Interviewer: A phenylalanine lies between a valine and an aspartate on one strand of our target, a Tat pathway signal protein from Hyphomicrobiales, possibly just one domain.

The target reads: MAGKSGLASALAAAVMLSAPVMSANAAPEASVDIELNRLEQNGEACRMTFVTRNGLSADLESSGFEMVVFDAKGLVKMMTVFDFGALPAGKTVVRRFDLPDTGCESVSRILVNGAARCKGAGIEAADCAKALKTKNLTDAEFGS

The starting nanobody reads: EVQLVESGGGLVQAGGSLRLSCVASGIGESLTMIAWYRQPPGNERDWVATINPQMGYVADSVKGRFTVSRDNAKNTLYLQMNSLEPEDTATYYCWDLWNLIWGQGTLVTVSS

The two are predicted to dock like this:
């Protein structure tokens, strides 16, 4: 009678540490925010209210965006640079412009076609176009 | 006080040319918030042209015939109208989108 059988099964449980794949959190991009807040009939004119915020790190001593206004048939009603003026860093500014002889219900879209002016310390004209974010609180289309 | 004064209108035969002027006073800075409009007899005012630092914009109906320019030293906006057609007959106005001010207008009549 000879029985040598020592079965020591040390199953080392390999703890698979699933390292979370951490997506690097991108720093929030600085932005120039333009919100079309309201279209309001003011007599014969359609009043456009814009709420703007300079989310860049530097003051803008001047700013202006080229916008195209389309009528209900999708035809260009008007195109110009809307001057938002100086925009201090981090500040929100409200601007209003009247489209003369225009019913607000006839405005189908306002297109932000580009940045025409954007001046500040360390700011080039193209920086505002790249940083642009739009928001729309109206029934018309608004954006770039 | 902001004022806009148009001039240069008149009677011209079809195919002719006119240059309109809009002299702005009291605006302080820039002509970029000032646009050309026109009102044909019995019709509503329509946008004609604007200018920014880079370029002028004109309505499709006048593209290739009208150009807009400015002289900041004189606070004057110009509308050069070439190849005029009878449908260009209108009173031409400047509008200040910021100060909400019309000029008094200048009449252009294009005879056939």
């Amino acid at each position: 009678m000879a029985g040598k059988s020592g079965l020591a099964s040390a199953l080392a449980a390999a703890v698979m540490l699933s390292a979370p794949v951490m997506s690097a959190n991108a720093a929030p991009e600085a932005s120039v925010d333009i919100e079309l807040n309201r279209l309001e009939q003011n007599g014969e004119a359609c009043r456009m209210t814009f709420v703007t915020r300079n989310g860049l790190s530097a003051d803008l001593e001047s700013s202006g965006f080229e916008m195209v206004v389309f009528d209900a048939k999708g035809l260009v009603k008007m195109m110009t640079v809307f001057d938002f003026g100086a925009l201090p860093a981090g500040k929100t500014v409200v601007r209003r412009f009247d489209l003369p002889d225009t019913g607000c219900e006839s405005v189908s879209r306002i297109l932000v076609n580009g940045a025409a002016r954007c001046k500040g310390a360390g700011i080039e004209a193209a920086d505002c176009a790249k940083a642009l974010k739009t928001k729309n609180l109206t029934d018309a289309e608004f954006g770039s | 006080e902001v004022q806009l004064v148009e001039s240069g209108g008149g009677l011209v035969q079809a195919g002719g040319s006119l240059r309109l002027s809009c002299v702005a006073s009291g605006i302080g800075e820039s002509l970029t918030m000032i646009a050309w409009y026109r009102q044909p007899p019995g019709n509503e005012r329509d946008w004609v042209a604007t200018i920014n630092p880079q370029m002028g914009y004109v309505a499709d109906s006048v593209k290739g015939r009208f150009t807009v320019s400015r002289d900041n030293a004189k606070n004057t906006l110009y509308l050069q109208m070439n190849s005029l057609e009878p449908e260009d007959t209108a009173t031409y106005y400047c509008w200040d989108l910021w100060n909400l001010i019309w000029g008094q207008g200048t009449l252009v009549t294009v005879s056939s």

Where do they meet?

Designer: Around that residue, target Phe82, across neighbouring strands and the loop bearing Pro100 and Asp101. Numbering is sequential along each chain. Every structure and binding outcome here is computed, not measured. Each variant is compared with the parent, the best design so far, and only improvements carry forward.

Interviewer: Tell me whether p.Met33Lys affects binding.

Designer: It seems to: predicted binding weakens sharply. In CDR1, Met33 rests against target Phe82, Asp83 and Phe97, while the lysine variant finds no reliable pose. A charge probably suits those rings poorly.

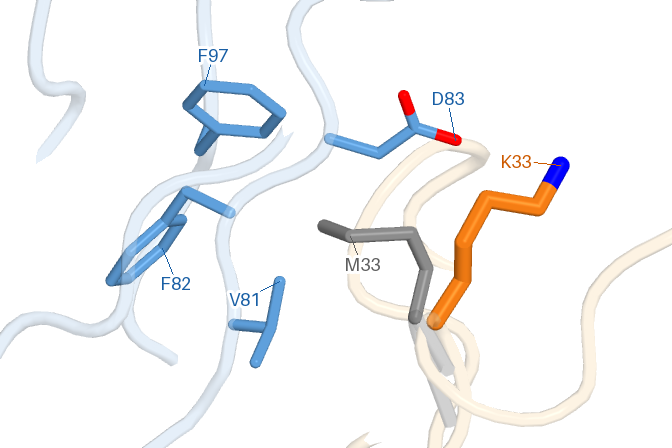
Mutation p.Met33Lys overlaid on the parent's pose near target Phe82, Asp83 and Phe97, with the old side chain gray, the new orange and target residues blue. The close-ups each come from a single predicted structure, whose polar contacts are dashed; the text follows the consensus of the predictions, so the two can differ.

Interviewer: Would p.Thr32Asp bind better or worse than the parent?

Designer: Worse, by prediction. This CDR1 threonine only grazes target Thr80 and Val81, too little to explain why aspartate leaves the pose uncertain.

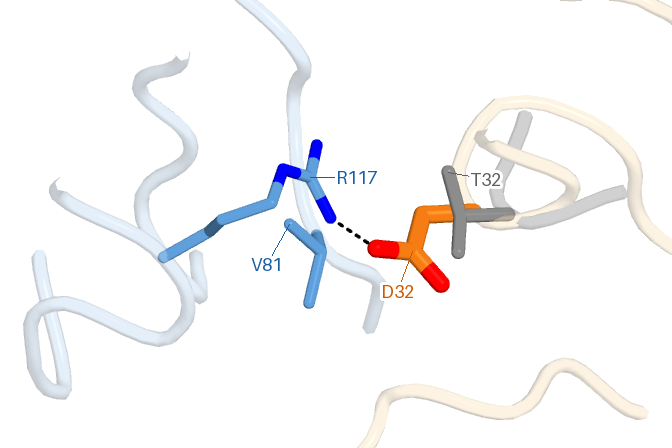
Mutation p.Thr32Asp near target Val81 and Arg117.

Interviewer: Is p.Trp95Tyr likely to make the binder stickier?

Designer: No, predicted binding is about unchanged. Either CDR3 ring hydrogen-bonds to the backbone of target Asp98 and leans on Pro100. Trp95 stays.

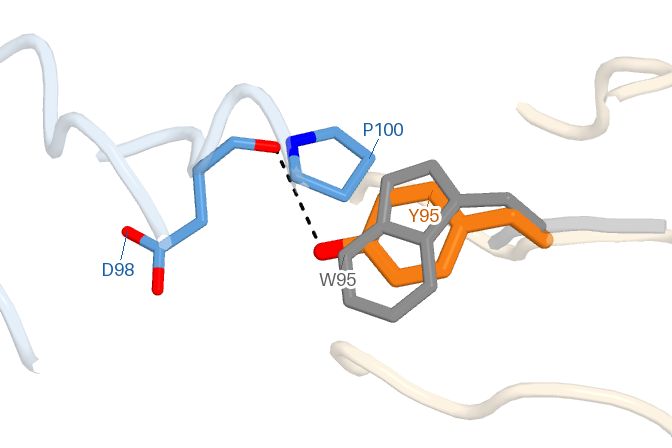
Mutation p.Trp95Tyr near target Asp98 and Pro100.

Interviewer: Does p.Gln54Trp + p.Leu97Trp affect binding?

Designer: It seems to: modelled binding improves, giving a new parent. In CDR2, position 54 trades a hydrogen bond to the backbone of target Ala116 for packing against Val81, Asp83 and Arg117. In CDR3, Trp97 keeps leucine's contacts with target Met78 and Phe82, adding Asp98, Leu99 and Pro100. Broader packing may outweigh the hydrogen bonds also lost from binder Thr50 and Asn52, but neither mutation can be credited alone.

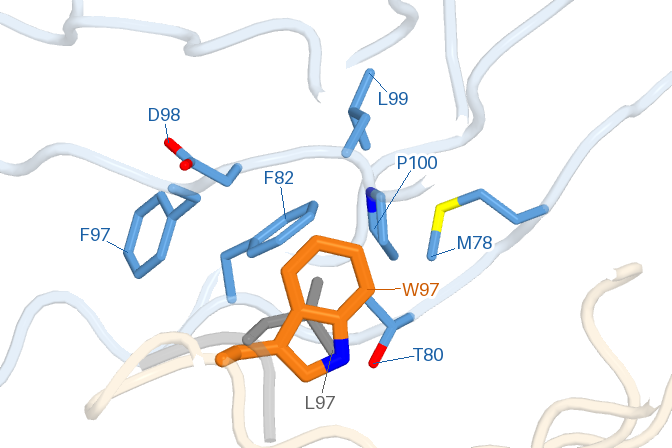
Mutation p.Leu97Trp near target Met78, Phe82 and Pro100.

Interviewer: Would p.Tyr57Arg bind better or worse?

Designer: Far worse, the prediction says. Tyr57 in CDR2 hydrogen-bonds to target Glu66 and covers Met79, Thr80 and Val81. Arginine could in principle pair with Glu66, yet no convincing pose emerges, suggesting the ring matters more.

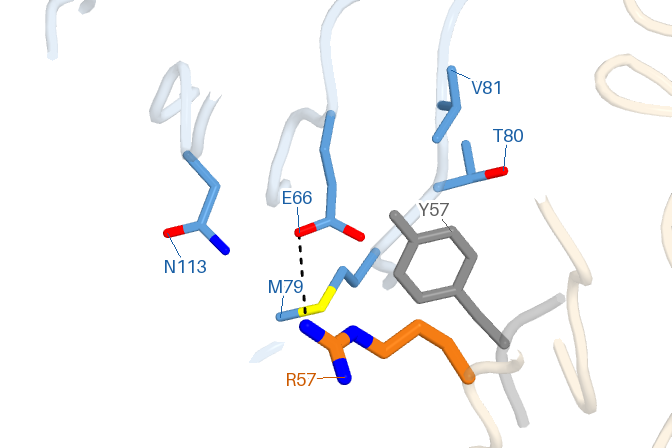
Mutation p.Tyr57Arg near target Glu66, Met79 and Val81.

Interviewer: Is p.Thr50Ile + p.Asn52Glu likely to be stickier?

Designer: No, it's expected to be much less sticky. In CDR2, Thr50 touches target Thr80 and Asn52 hydrogen-bonds to the backbone of Val81. The variant has no dependable pose. Added bulk or charge against that strand could be responsible.

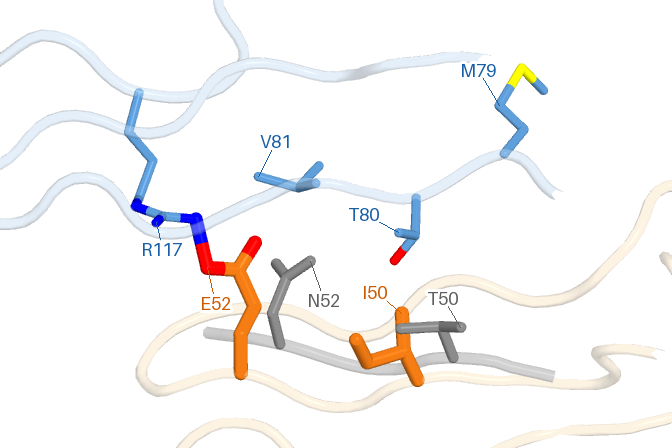
Mutations p.Thr50Ile + p.Asn52Glu near target Thr80 and Val81.

Interviewer: Tell me whether p.Tyr57Leu + p.Leu100Asp changes binding.

Designer: Predicted binding falls steeply, and the pose becomes uncertain. Position 57 loses the ring that covers target Met79 through Val81, while CDR3 gains an acid where Leu100 meets target Asp98. Either could hurt.

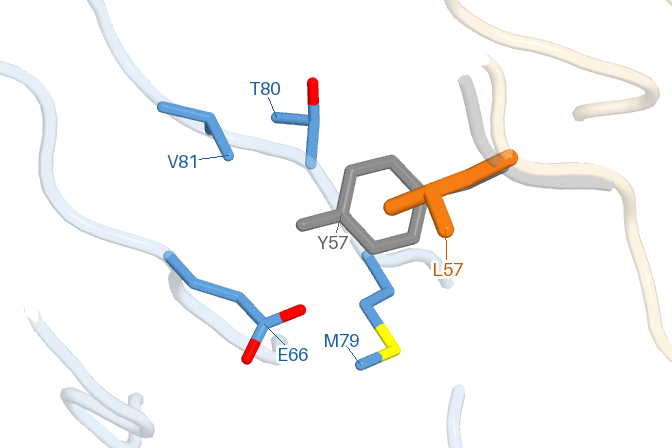
Mutation p.Tyr57Leu overlaid on the parent's pose near target Glu66, Met79 and Val81.

Interviewer: Would p.Trp97Phe fare better or worse?

Designer: Better in the model, so it becomes the parent. Phenylalanine retains target Met78, Phe82 and Pro100 while releasing Asp98 and Leu99, and binder Asn52 now packs against Val81. The smaller ring may simply fit this hydrophobic patch more comfortably.

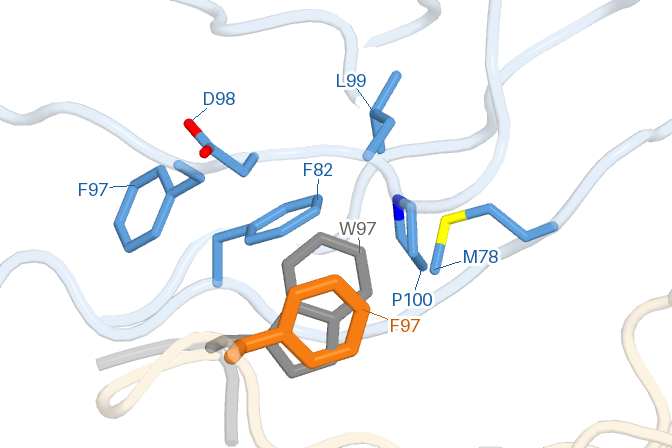
Mutation p.Trp97Phe near target Met78, Phe82 and Pro100.

Interviewer: Is p.Thr50Ile + p.Asn52His likely to bind more tightly?

Designer: No, less tightly by prediction. His52 hydrogen-bonds to the backbone of target Val81 and reaches Phe82 and Asp83, but Ile50 only brushes Thr80. Binder Trp54 also loses target Asp83, and binder Trp98 loses target Phe97. The larger pair may displace its neighbours.

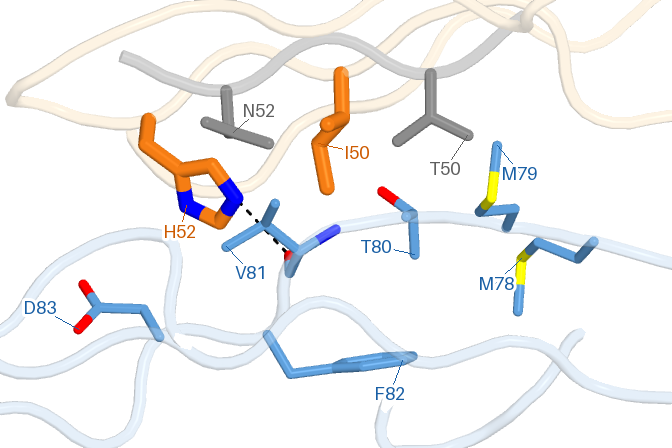
Mutations p.Thr50Ile + p.Asn52His near target Thr80, Val81 and Asp83.

Interviewer: Does p.Asn52Glu + p.Leu100Glu affect binding?

Designer: It seems to: computed binding weakens greatly. The parent's residues touch target Val81 and Asp98 respectively, and the variant has no trustworthy pose. Acids plausibly suit neither a nonpolar neighbour nor another acid, though their effects can't be separated.

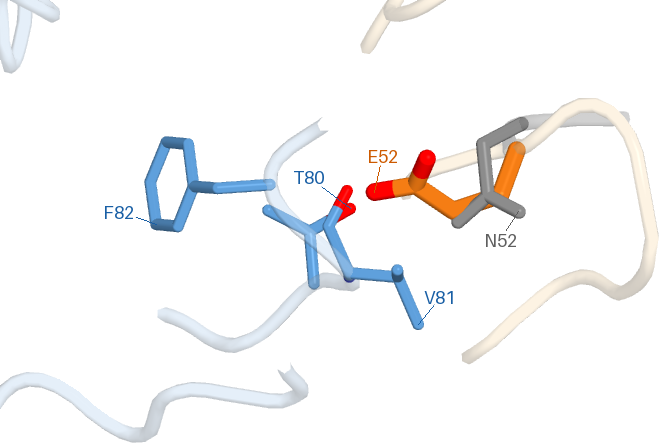
Mutation p.Asn52Glu overlaid on the parent's pose near target Thr80, Val81 and Phe82.

Interviewer: Would p.Asn52Tyr bind better or worse?

Designer: Much worse, as modelled. Tyrosine keeps asparagine's contact with target Val81 and adds Asp83 and Arg117. Binder Trp54 already uses those residues, so crowding is a possible cause.

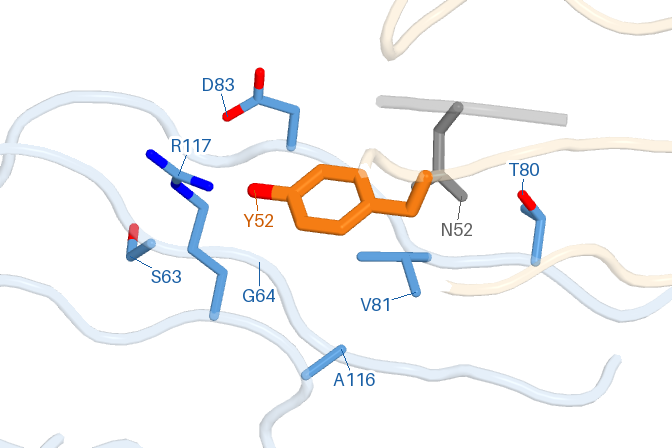
Mutation p.Asn52Tyr near target Val81, Asp83 and Arg117.

Interviewer: Is p.Met33Thr likely to be stickier?

Designer: No, far less sticky by prediction. Threonine gains a hydrogen bond to the backbone of target Val81 but gives up Phe82, Asp83 and Phe97. Together with lysine, that suggests this position needs both length and nonpolar character.

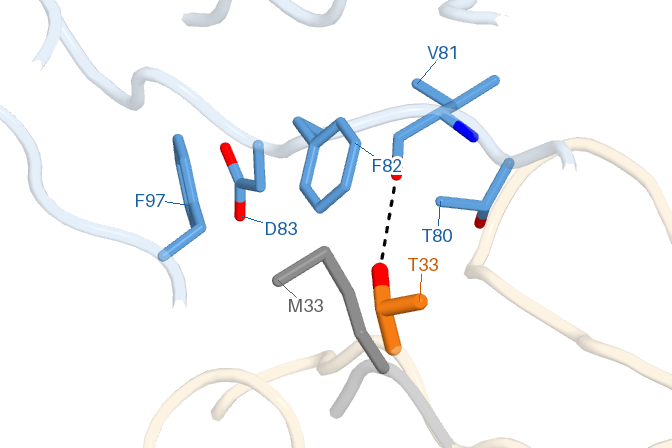
Mutation p.Met33Thr near target Val81, Phe82 and Phe97.

Interviewer: Tell me whether p.Thr32Tyr + p.Trp54Asp affects binding.

Designer: It seems to: predicted binding weakens. Neither residue at position 32 steadily touches the target. Asp54 forms a salt bridge with target Arg117 but loses tryptophan's packing on Val81 and Asp83. That may be a poor trade, although Tyr32 could contribute.

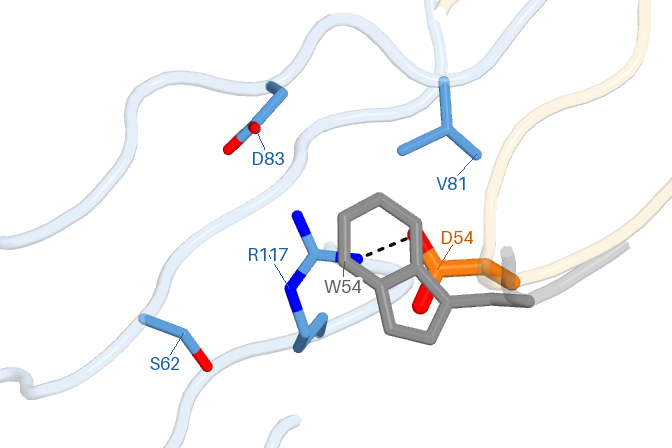
Mutation p.Trp54Asp near target Val81, Asp83 and Arg117.

Interviewer: Would p.Tyr57Phe do better or worse?

Designer: Better, the model says, and it's the next parent. The hydrogen bond to target Glu66 disappears, while the ring still covers Glu66, Met79, Thr80 and Val81. The hydroxyl looks dispensable, perhaps because its bond scarcely repays the cost of shedding water.

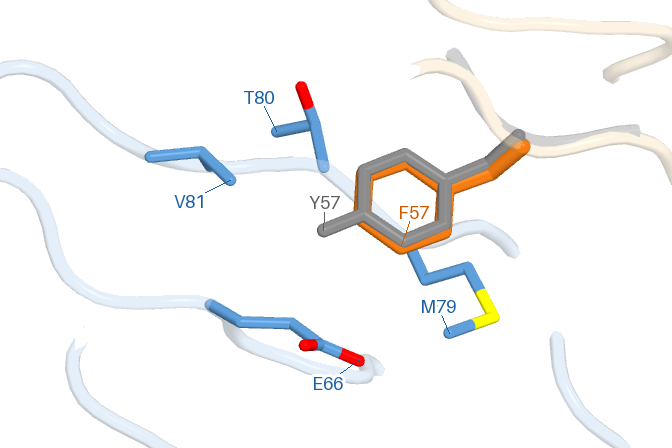
Mutation p.Tyr57Phe near target Glu66, Met79 and Val81.

Interviewer: On this parent, is p.Asn52Tyr likely to be stickier?

Designer: No, again it's predicted to be far less sticky. Tyrosine adds target Arg117 to the Val81 contact, but binder Trp54 loses Val81 and Asp83, and binder Thr50 loses a hydrogen bond to the backbone of Met79. That supports the crowding explanation.

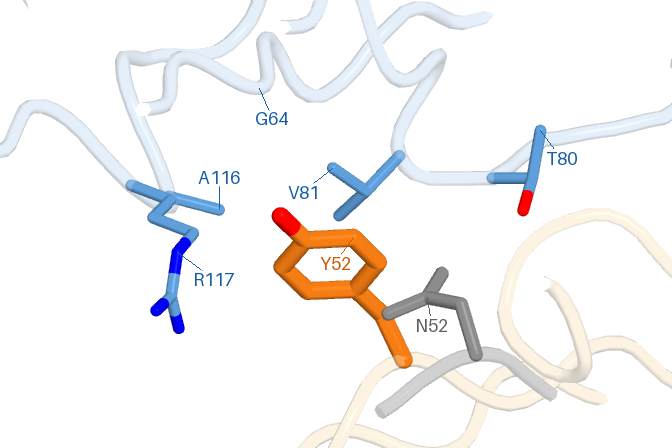
Mutation p.Asn52Tyr near target Val81, Ala116 and Arg117.

Interviewer: Does p.Leu31Asp affect binding?

Designer: Apparently so: modelled binding weakens. Neither side chain at this CDR1 position makes lasting contact with the target, so contacts don't explain it.

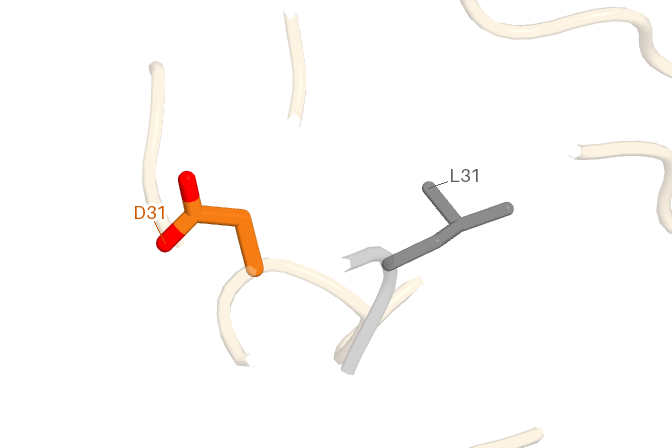
Mutation p.Leu31Asp, with no target residue close enough to draw.

Interviewer: Would p.Pro53Gly bind better or worse?

Designer: Far worse by prediction, with no settled pose. Pro53 has no steady target contact, but proline restricts the backbone and glycine frees it, so CDR2 may lose its shape.

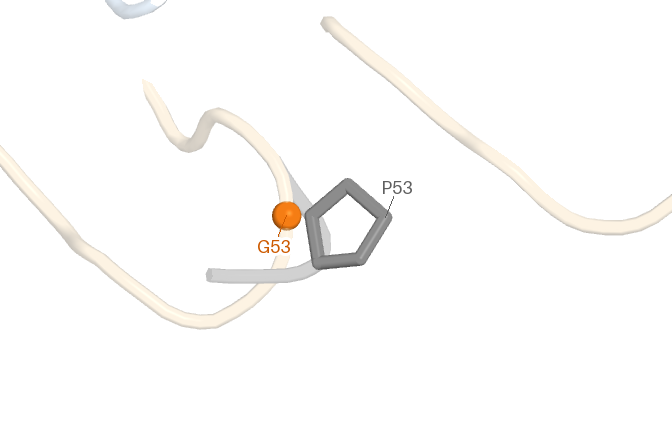
Mutation p.Pro53Gly overlaid on the parent's pose, with no target residue close enough to draw.

Interviewer: Is p.Gly56Thr + p.Leu100Ala likely to be stickier?

Designer: Yes, it's predicted to be stickier, and both carry forward. Position 56 in CDR2 still lacks steady contact, and Ala100 touches target Asp98 as leucine did. Elsewhere, binder Thr32 gains packing and a hydrogen bond with target Asp83, and binder Met55 meets Glu66, while Thr50 loses its bond to Met79. The loops may settle differently, through either mutation or both.

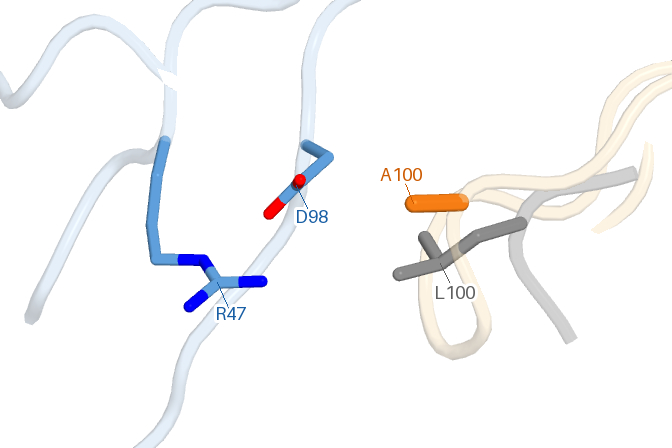
Mutation p.Leu100Ala near target Arg47 and Asp98.

Interviewer: Which design comes out best overall?

Designer: That last one, which differs from the start by p.Gln54Trp + p.Gly56Thr + p.Tyr57Phe + p.Leu97Phe + p.Leu100Ala. It's predicted to bind far better, with a confidently modelled interface.

Its sequence is: EVQLVESGGGLVQAGGSLRLSCVASGIGESLTMIAWYRQPPGNERDWVATINPWMTFVADSVKGRFTVSRDNAKNTLYLQMNSLEPEDTATYYCWDFWNAIWGQGTLVTVSS

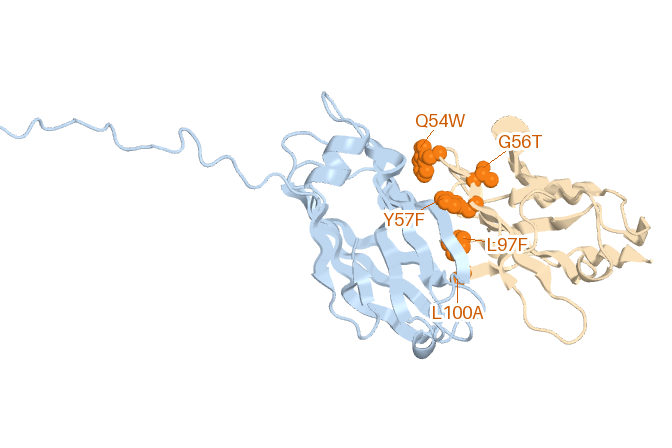
The final complex, with the target pale blue, the binder pale orange and side chains that differ from the start as orange spheres.

Interviewer: So what does this target want from a binder?

Designer: The predictions favor nonpolar packing across its strands: binder Met33 against target Phe82 and Phe97, and phenylalanines at binder positions 57, over Met79 through Val81, and 97, against Met78, Phe82 and Pro100. Binder Trp54 covers Val81, Asp83 and Arg117, though it's never tested alone. Position 95 accepts tryptophan or tyrosine. In the framework, Tyr37 and Trp102 flank target Pro100, and Arg45 pairs with Asp101, all unvaried.

They also favor keeping binder Thr50 and Asn52 compact, Pro53 in place and position 100 uncharged. They argue against bulk at 52, positive charge at 33 or 57, and trading packing for a lone polar bond. Every variant that adds an acid is predicted to bind worse, though several carry a second mutation.